Editing a nanobody against a Spartinivicinus dehydrogenase

A phenylalanine in a loop between helices is the only aromatic residue of this site on a Spartinivicinus dehydrogenase. Around it, the helices present leucines among glutamates, glutamines and threonines. The binder is a nanobody (VHH) of 117 residues. All structures and binding outcomes here are computed, and none has been measured.

Target sequence, possibly one domain of the protein: MSTTPSLEALFNQLANGIKQASSEVNQETLTNWINRCQELAECFKQGDEAAYQQGQDTVCQLINYWPQLTHLISRDLLWLLGGECLHFMPEEEIAVYQQLEELQASAEAANQSFDWQETKQLLNTQKTNSQVTTNKQFH

Starting nanobody: EVQLVESGGGLVQPGGSLRLSCAASGGTSSSNGMGWFRQAPGKEREFVAAILLGSGGTAYADSVKGRFTISADNSKNTAYLQMNSLKPEDTAVYYCAKQRSDGGLDWGQGTLVTVSS

In silico complex, binder last:
């Protein structure tokens, strides 16, 4: 079973993140962004290919106008949207996603399950966890 | 919990070859990815190569592509890294990692590879 995130789910996640962030400040302006993300999620649910351009535009505008919310935009969302969104991704990160898709294709061809997030972690892990226990300089 | 034991490191001249092994024991996991990472003194740990044991699919860092080959023997729960055309910049401690079902990685202790004249 493939676990690739859907663009529907990623835009709903973004909408929810913006909603949580907007609780006290300038809620009317952020409501418009929340609605745009929810509408895009519905478009992707329906398979509307025109939504790619609109999604790219929305994400890029959000980064430009609301830089404090950029952390709410997942890297998977940037990659799966593509286009101008790739400008926000370093070359090394793009290479990780390219290989991730190649591994996914190999697993699908072998009729094997594939976990998008676990495999991405395998390809992209740096100092990610507690087995940096040999790093004594943090004391 | 999986225990990972690396072996095969050592001193080699530039242009030489080494083969690293990583034997996994204990624990079980539905995830079947294994990989190699390396860390040179003063640098962050970096990805080298990975293999999906079920499909045989592989991935490589650009810096090692064409020189290193990852493979596996599923019957021994062992991954291998064949390192050819070694360069001084390949000098590092090489770590094996294996996916866990909870989304994390298990790590080995590391094996030192030194490429020097």
């Amino acid at each position: 079973m493939s676990t690739t995130p859907s663009l529907e789910a990623l835009f709903n996640q973004l909408a929810n993140g913006i909603k949580q962030a907007s609780s006290e400040v300038n809620q009317e302006t952020l409501t418009n962004w929340i609605n745009r993300c929810q509408e895009l999620a519905e478009c992707f649910k329906q398979g509307d290919e025109a939504a790619y351009q609109q999604g790219q535009d929305t994400v890029c505008q959000l980064i430009n106008y609301w830089p404090q919310l950029t952390h709410l935009i997942s890297r998977d969302l940037l990659w799966l949207l593509g286009g101008e969104c790739l400008h926000f991704m370093p070359e090394e990160e793009i290479a990780v996603y390219q290989q991730l898709e190649e591994l996914q294709a190999s697993a699908e061809a072998a009729n094997q399950s594939f976990d998008w997030q676990e495999t991405k972690q395998l390809l992209n892990t740096q100092k990610t966890n507690s087995q940096v226990t040999t790093n004594k300089q943090f004391h | 919990e999986v225990q990972l034991v690396e072996s095969g490191g050592g001193l080699v001249q530039p242009g030489g070859s080494l083969r690293l092994s990583c034997a996994a024991s204990g624990g079980t996991s539905s995830s079947n990815g294994m990989g190699w990472f390396r860390q040179a003194p003063g640098k962050e740990r970096e990805f080298v190569a990975a293999i999906l044991l079920g499909s045989g699919g592989t991935a490589y860092a650009d810096s090692v592509k064409g020189r290193f080959t990852i493979s596996a023997d599923n019957s021994k729960n062992t991954a291998y890294l064949q390192m050819n055309s070694l360069k001084p910049e390949d000098t590092a401690v090489y770590y094996c990692a294996k996916q866990r079902s909870d989304g994390g990685l298990d790590w080995g202790q590391g094996t030192l590879v030194t490429v020097s004249s």

Numbering runs sequentially along each chain and follows no antibody scheme. In the starting model, the binder's CDR2 residue Leu52 rests against the target's Leu103 and Phe114, while its CDR3 residue Gln99 hydrogen-bonds to the backbone of target Glu118. Framework residues Phe37, Phe47 and Trp107 cover target Leu123 and Thr125. The target has a Gln99 of its own, which bonds to the backbone of binder Tyr60. Each variant is made from the running best and compared with it, and all edits are in the binder.

Variant 1. With T58M in CDR2 and G104Q in CDR3, the modelled interaction gets weaker. Thr58 only grazes target Leu103, and Gly104 only grazes target Gln121. Longer side chains could in principle reach further toward these residues, but the variant has no reliable placement on the target, and neither edit can be singled out. The starting design stays the running best.

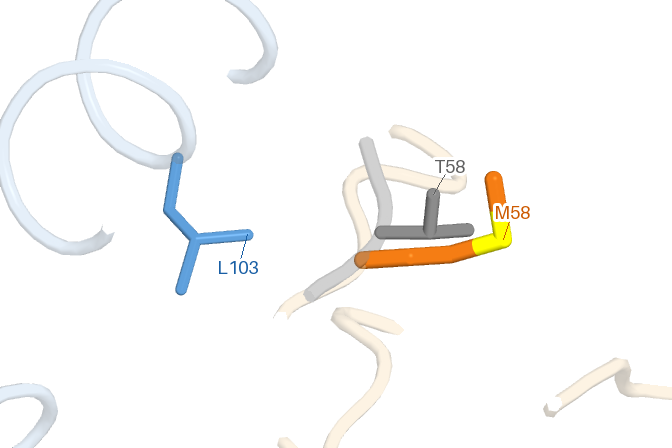
T58M beside target Leu103, with the old side chain in gray, the new one in orange and the target in blue. The close-ups each come from a single predicted structure, whose polar contacts are dashed; the description keeps to bonds found in a majority of the models.

Variant 2. G33R in CDR1, with L52V and S55I in CDR2, is predicted to weaken binding greatly. In the running best, Gly33 lies at the edge of target Leu122, Leu52 meets target Leu103 and Phe114, and Ser55 hydrogen-bonds to target Ser106. The edits put a long, charged side chain near a leucine, shorten a hydrophobic contact and remove a hydroxyl. Any of these could matter, but no dependable complex emerges to show which.

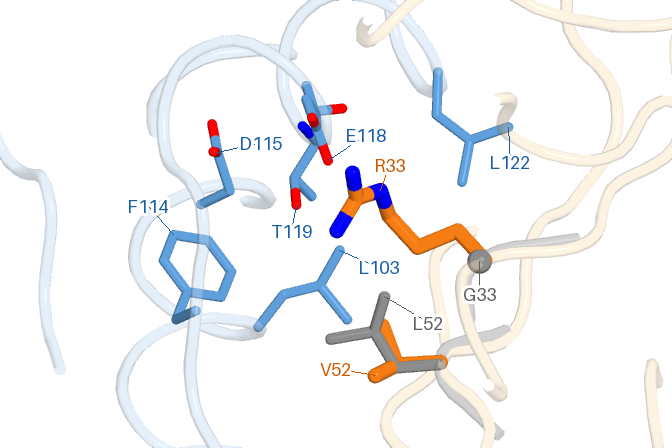
L52V and G33R laid onto the earlier design's pose, with target Leu103, Phe114, Glu118 and Leu122 among the residues drawn.

Variant 3. The combination of S31H, A59R and Q99V is predicted to be tolerated, with about the same outcome as the running best. The nanobody, however, binds in a different pose. CDR1 residue 31 moves from the fringe of target Glu118 to Leu103, and CDR2 residue 59 leaves target Gln99 for Asn124 and Thr125. Binder Val99 cannot make the side-chain hydrogen bond that glutamine made, and sits among target Leu103, Thr119, Leu122 and Leu123. This arrangement says little about how the same residues would suit the original pose, and it is not carried forward.

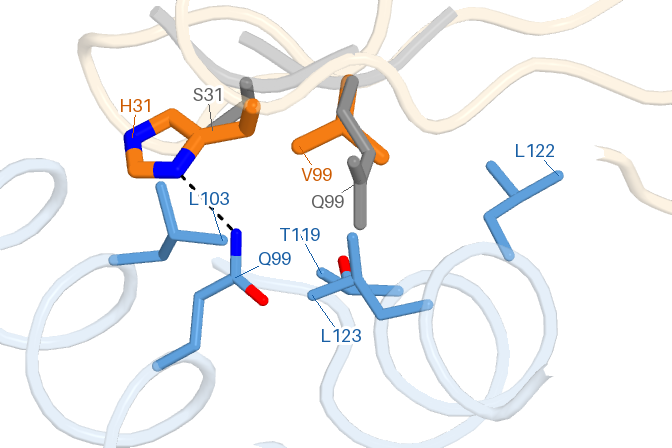
Q99V and S31H, with the old binder laid onto the new pose, near target Leu103, Thr119, Leu122 and Leu123.

Variant 4. N32S, alone in CDR1, gives a better predicted binder. Neither the asparagine nor the serine holds a steady contact with the target in this comparison, so the contacts do not explain the gain. An effect of the smaller side chain on loop shape is one possibility. The variant becomes the running best.

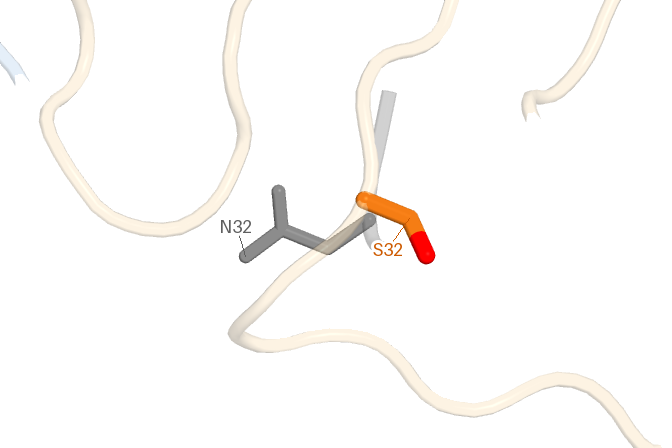
N32S, with no target residue close enough to be drawn.

Variant 5. G57L in CDR2 is predicted to be severely damaging. Gly57 skims target Leu103 and Ser106, and with leucine in its place the model finds no convincing way to dock the nanobody. There may be no room for a side chain this large, or the loop may need a backbone shape that glycine adopts more easily. The running best keeps Gly57.

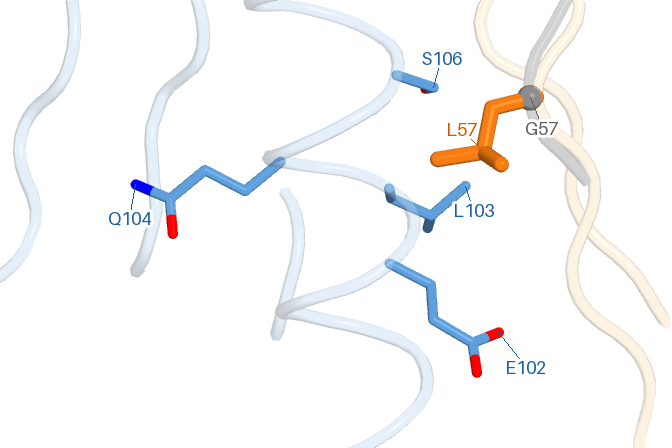
G57L laid onto the earlier design's pose, beside target Glu102, Leu103, Gln104 and Ser106.

Variant 6. G33V, G54S and Q99N, one in each CDR, are together predicted to strengthen binding. Where Gly33 only brushed target Leu122, Val33 lies against both Leu122 and Glu118, plausibly filling space with a compact nonpolar group. Residue 54 stays marginal, near target Gln112. Binder Asn99 keeps the hydrogen bond to the Glu118 backbone, trades a bond with target Thr119 for one with Gln121, and lets go of Leu122.

The pose shifts as well. Binder Phe47 gains target Gln99, Ala59 gains Leu103, and the Gly103 backbone bonds to Gln121. Meanwhile, binder Phe47 and Ala50 come away from Leu122, and Ser55 from Ser106. The credit belongs to the set, which is carried forward whole.

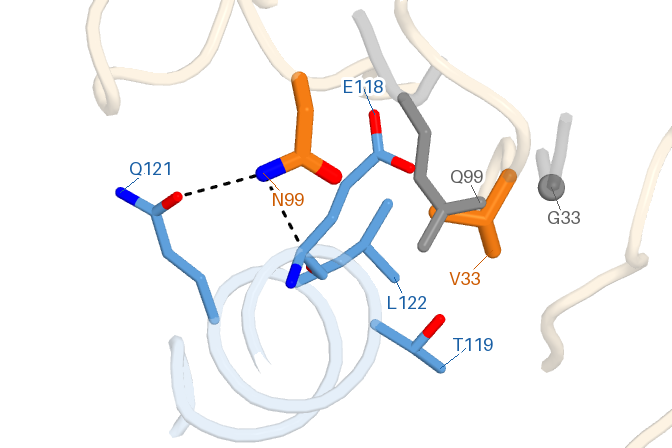
Q99N and G33V with target Glu118, Thr119, Gln121 and Leu122.

Variant 7. S32Y, T58R and G104Y make a far poorer predicted binder. In the running best, Ser32 now hydrogen-bonds to target Glu118, with both side-chain and backbone bonding involved. Tyr32 loses this and only skirts target Asp115 and Thr119. Arg58 stays as peripheral as threonine was, despite the nearby negative charge of target Glu102, and Tyr104 finds no lasting partner. Binder Asn99 bonds to the Glu118 side chain but gives up that residue's backbone and Gln121. Disruption around Glu118 is a likely cause, though no edit is isolated.

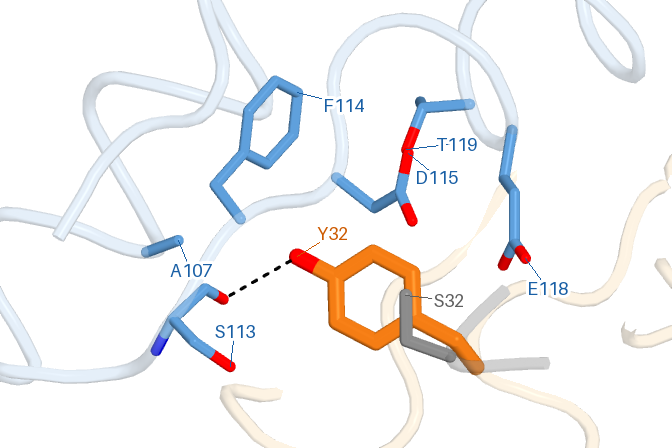
S32Y near target Phe114, Asp115, Glu118 and Thr119.

Variant 8. After the single edit G35I in CDR1, the modelled interaction gets much weaker. Gly35 sits just within reach of target Leu122, which might seem a natural partner for isoleucine, yet the variant yields no trustworthy pose. A branched side chain here probably crowds either that leucine or neighbouring binder residues. Gly35 stays.

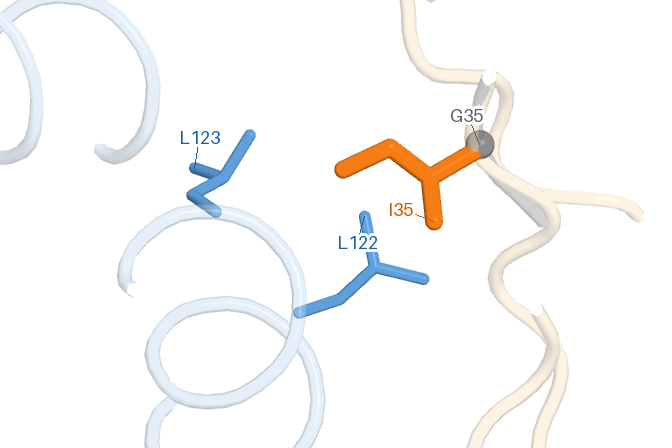
G35I laid onto the earlier design's pose, next to target Leu122 and Leu123.

Variant 9. S31Y, A59M and L105Y are predicted to weaken binding sharply. Beforehand, Ser31 is at the margin of target Glu118, Ala59 fits against target Gln99 and Leu103, and CDR3 residue Leu105 leans on target Thr125. All three edits add bulk, and the complex can no longer be modelled with confidence. Crowding is plausible but cannot be traced to one position.

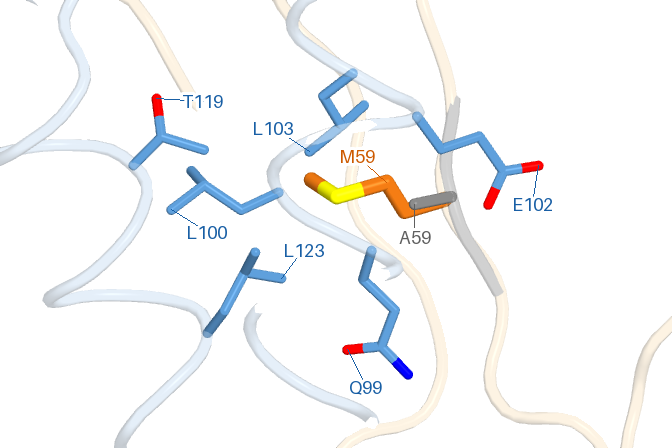
A59M laid onto the earlier design's pose, with target Gln99, Glu102, Leu103 and Leu123 among the residues drawn.

Variant 10. T58N, G104N and L105F leave predicted binding essentially unchanged. Phe105 spreads across target Gln121, Leu122 and Thr125, where leucine reached only Thr125. Asn58 remains peripheral, and Asn104 has no stable contact. Elsewhere, binder Leu52 gains target Ala107 and Lys65 forms a salt bridge with Glu102, but binder Asn99 and Gly103 lose their hydrogen bonds to Gln121. The gains and losses may cancel, and the running best is still variant 6.

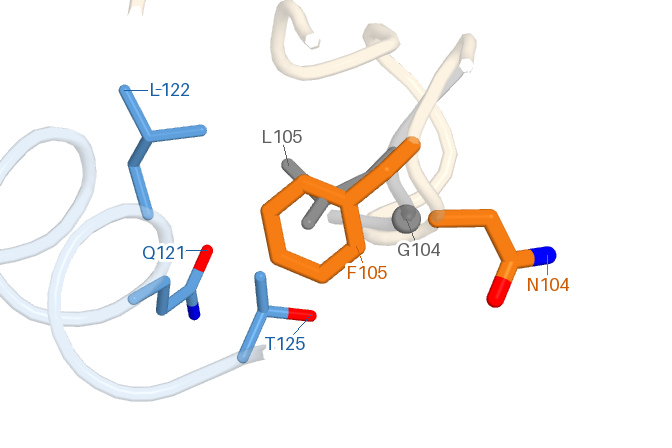
L105F and G104N with target Gln121, Leu122 and Thr125.

Variant 11. The pair T58Y and N99Y is predicted to be highly damaging. One tyrosine replaces a threonine at the rim near target Glu102 and Leu103. The other replaces the small amide that bonds to target Gln121 and the Glu118 backbone. No credible pose results, so the rings may be too large for these spaces, though this variant cannot separate their effects.

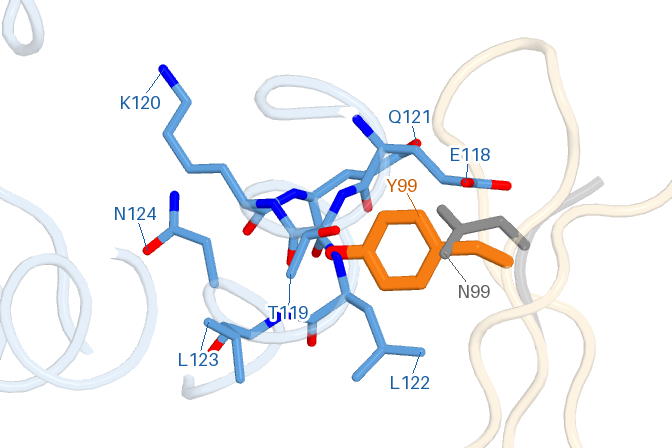
N99Y laid onto the earlier design's pose, beside the target stretch from Glu118 to Asn124.

Variant 12. With T58A and G104S, the modelled interaction gets stronger. Ala58 makes only a faint contact with target Leu103, and Ser104 has no persistent one. The gains appear elsewhere: binder Leu52 reaches target Ala107 and Leu105 reaches Leu122, although Asn99 loses its bond to Gln121. The edits may help indirectly by letting the loops settle, but their separate contributions are unknown. This variant is the new running best.

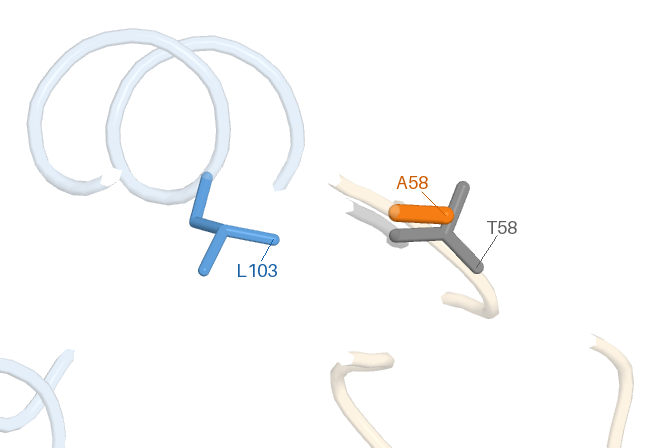
T58A beside target Leu103.

Variant 13. S31T, A58T and N99S give a poorer predicted binder. Thr31 and Ser99 each hydrogen-bond to target Glu118, but residue 99 no longer holds its backbone, and binder Ser32 and Val33 lose their grip on it. The restored Thr58 is again marginal. In CDR2, Ser54 gains target Gln112 and Ser55 bonds to Ser106. The new bonds to Glu118 appear not to make up for the arrangement they replace, although the three edits cannot be disentangled.

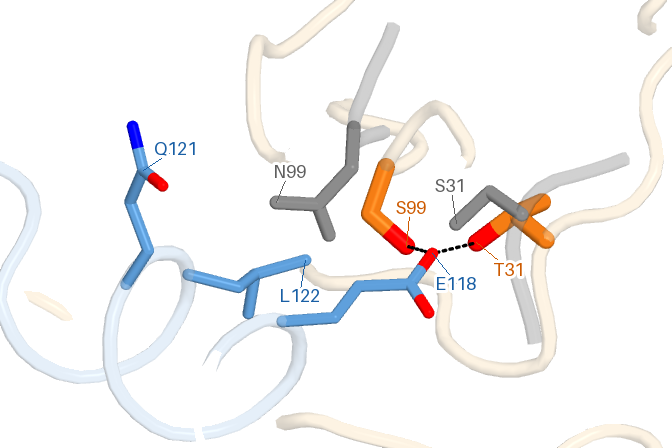
N99S and S31T with target Glu118, Gln121 and Leu122.

Variant 14. On its own, A59Q is predicted to weaken binding. The glutamine keeps alanine's contacts with target Gln99 and Leu103 and adds a hydrogen bond to Glu102, while binder Ser54 and Ser55 engage Gln112 and Ser106. However, binder Phe47 loses target Gln99, Leu52 loses Ala107, and Asn99 loses the Glu118 backbone. In this pose, the longer side chain seems to win a local bond by unsettling the wider interface. Ala59 stays.

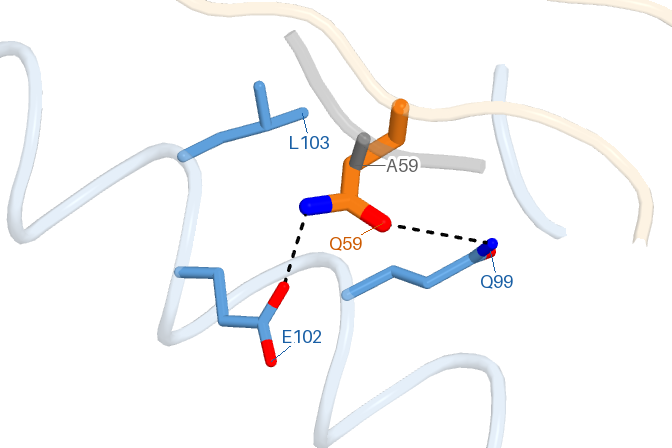
A59Q with target Gln99, Glu102 and Leu103.

Variant 15. N99Y alone makes the modelled interaction far weaker. The tyrosine lies against target Glu118, Gln121 and Leu122 and hydrogen-bonds to Gln121, but asparagine's bond to the Glu118 backbone is gone. Binder Ser32 also loses side-chain bonding to Glu118, Phe47 loses target Gln99, and Leu52 loses Ala107. Binder Ser54 and Ser55 again gain Gln112 and Ser106. The ring probably displaces the fit around Glu118, which would also agree with variant 11.

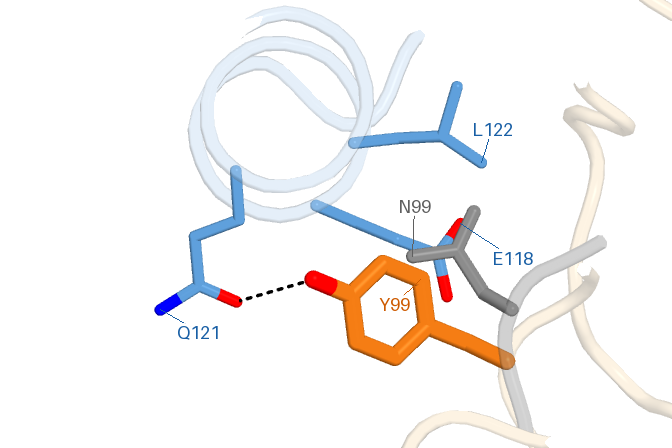
N99Y with target Glu118, Gln121 and Leu122.

The overall best is variant 12, carrying N32S, G33V, G54S, T58A, Q99N and G104S. It is a far better predicted binder than the starting design, and its modelled interface is moderately confident.

Final nanobody: EVQLVESGGGLVQPGGSLRLSCAASGGTSSSSVMGWFRQAPGKEREFVAAILLSSGGAAYADSVKGRFTISADNSKNTAYLQMNSLKPEDTAVYYCAKNRSDGSLDWGQGTLVTVSS

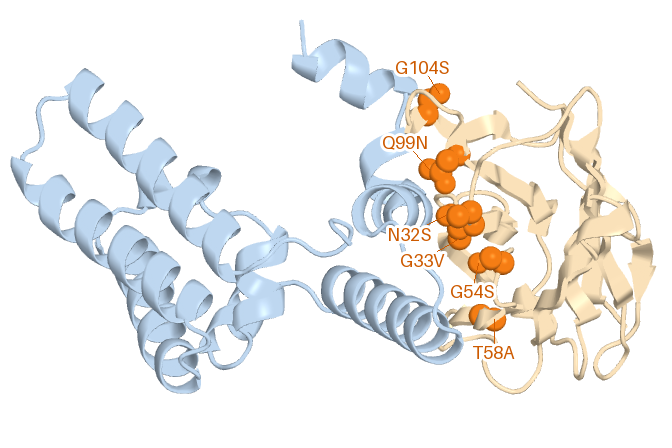
The whole final complex, with the target in pale blue, the binder in pale orange and the side chains that differ from the start as orange spheres.

The predictions favor a binder that meets target Glu118 with compact residues: a small hydroxyl at binder position 32, valine at 33, and asparagine at 99 to bond with the target backbone. They favor nonpolar cover for the rest of the helical face. Binder Val33, Phe37 and Leu105 surround target Leu122, Phe47 covers Leu123, and Phe37, Leu105 and Trp107 meet Thr125. Binder Leu52 spans target Leu103, Ala107 and Phe114, with Ala59 fitting against Leu103 and Gln99. At the edge, the binder's Tyr60 backbone bonds to target Gln99, and Lys65 pairs with Glu102.

The predictions also favor keeping glycine at binder positions 35 and 57 and, less certainly, small residues at 58 and 104, which were only ever edited in combination. The clearest things to avoid are isoleucine at 35, leucine at 57, tyrosine at 99 and glutamine at 59. In these models, an extra local contact tends not to pay when it disturbs the hold on Glu118 and the packing across the helices.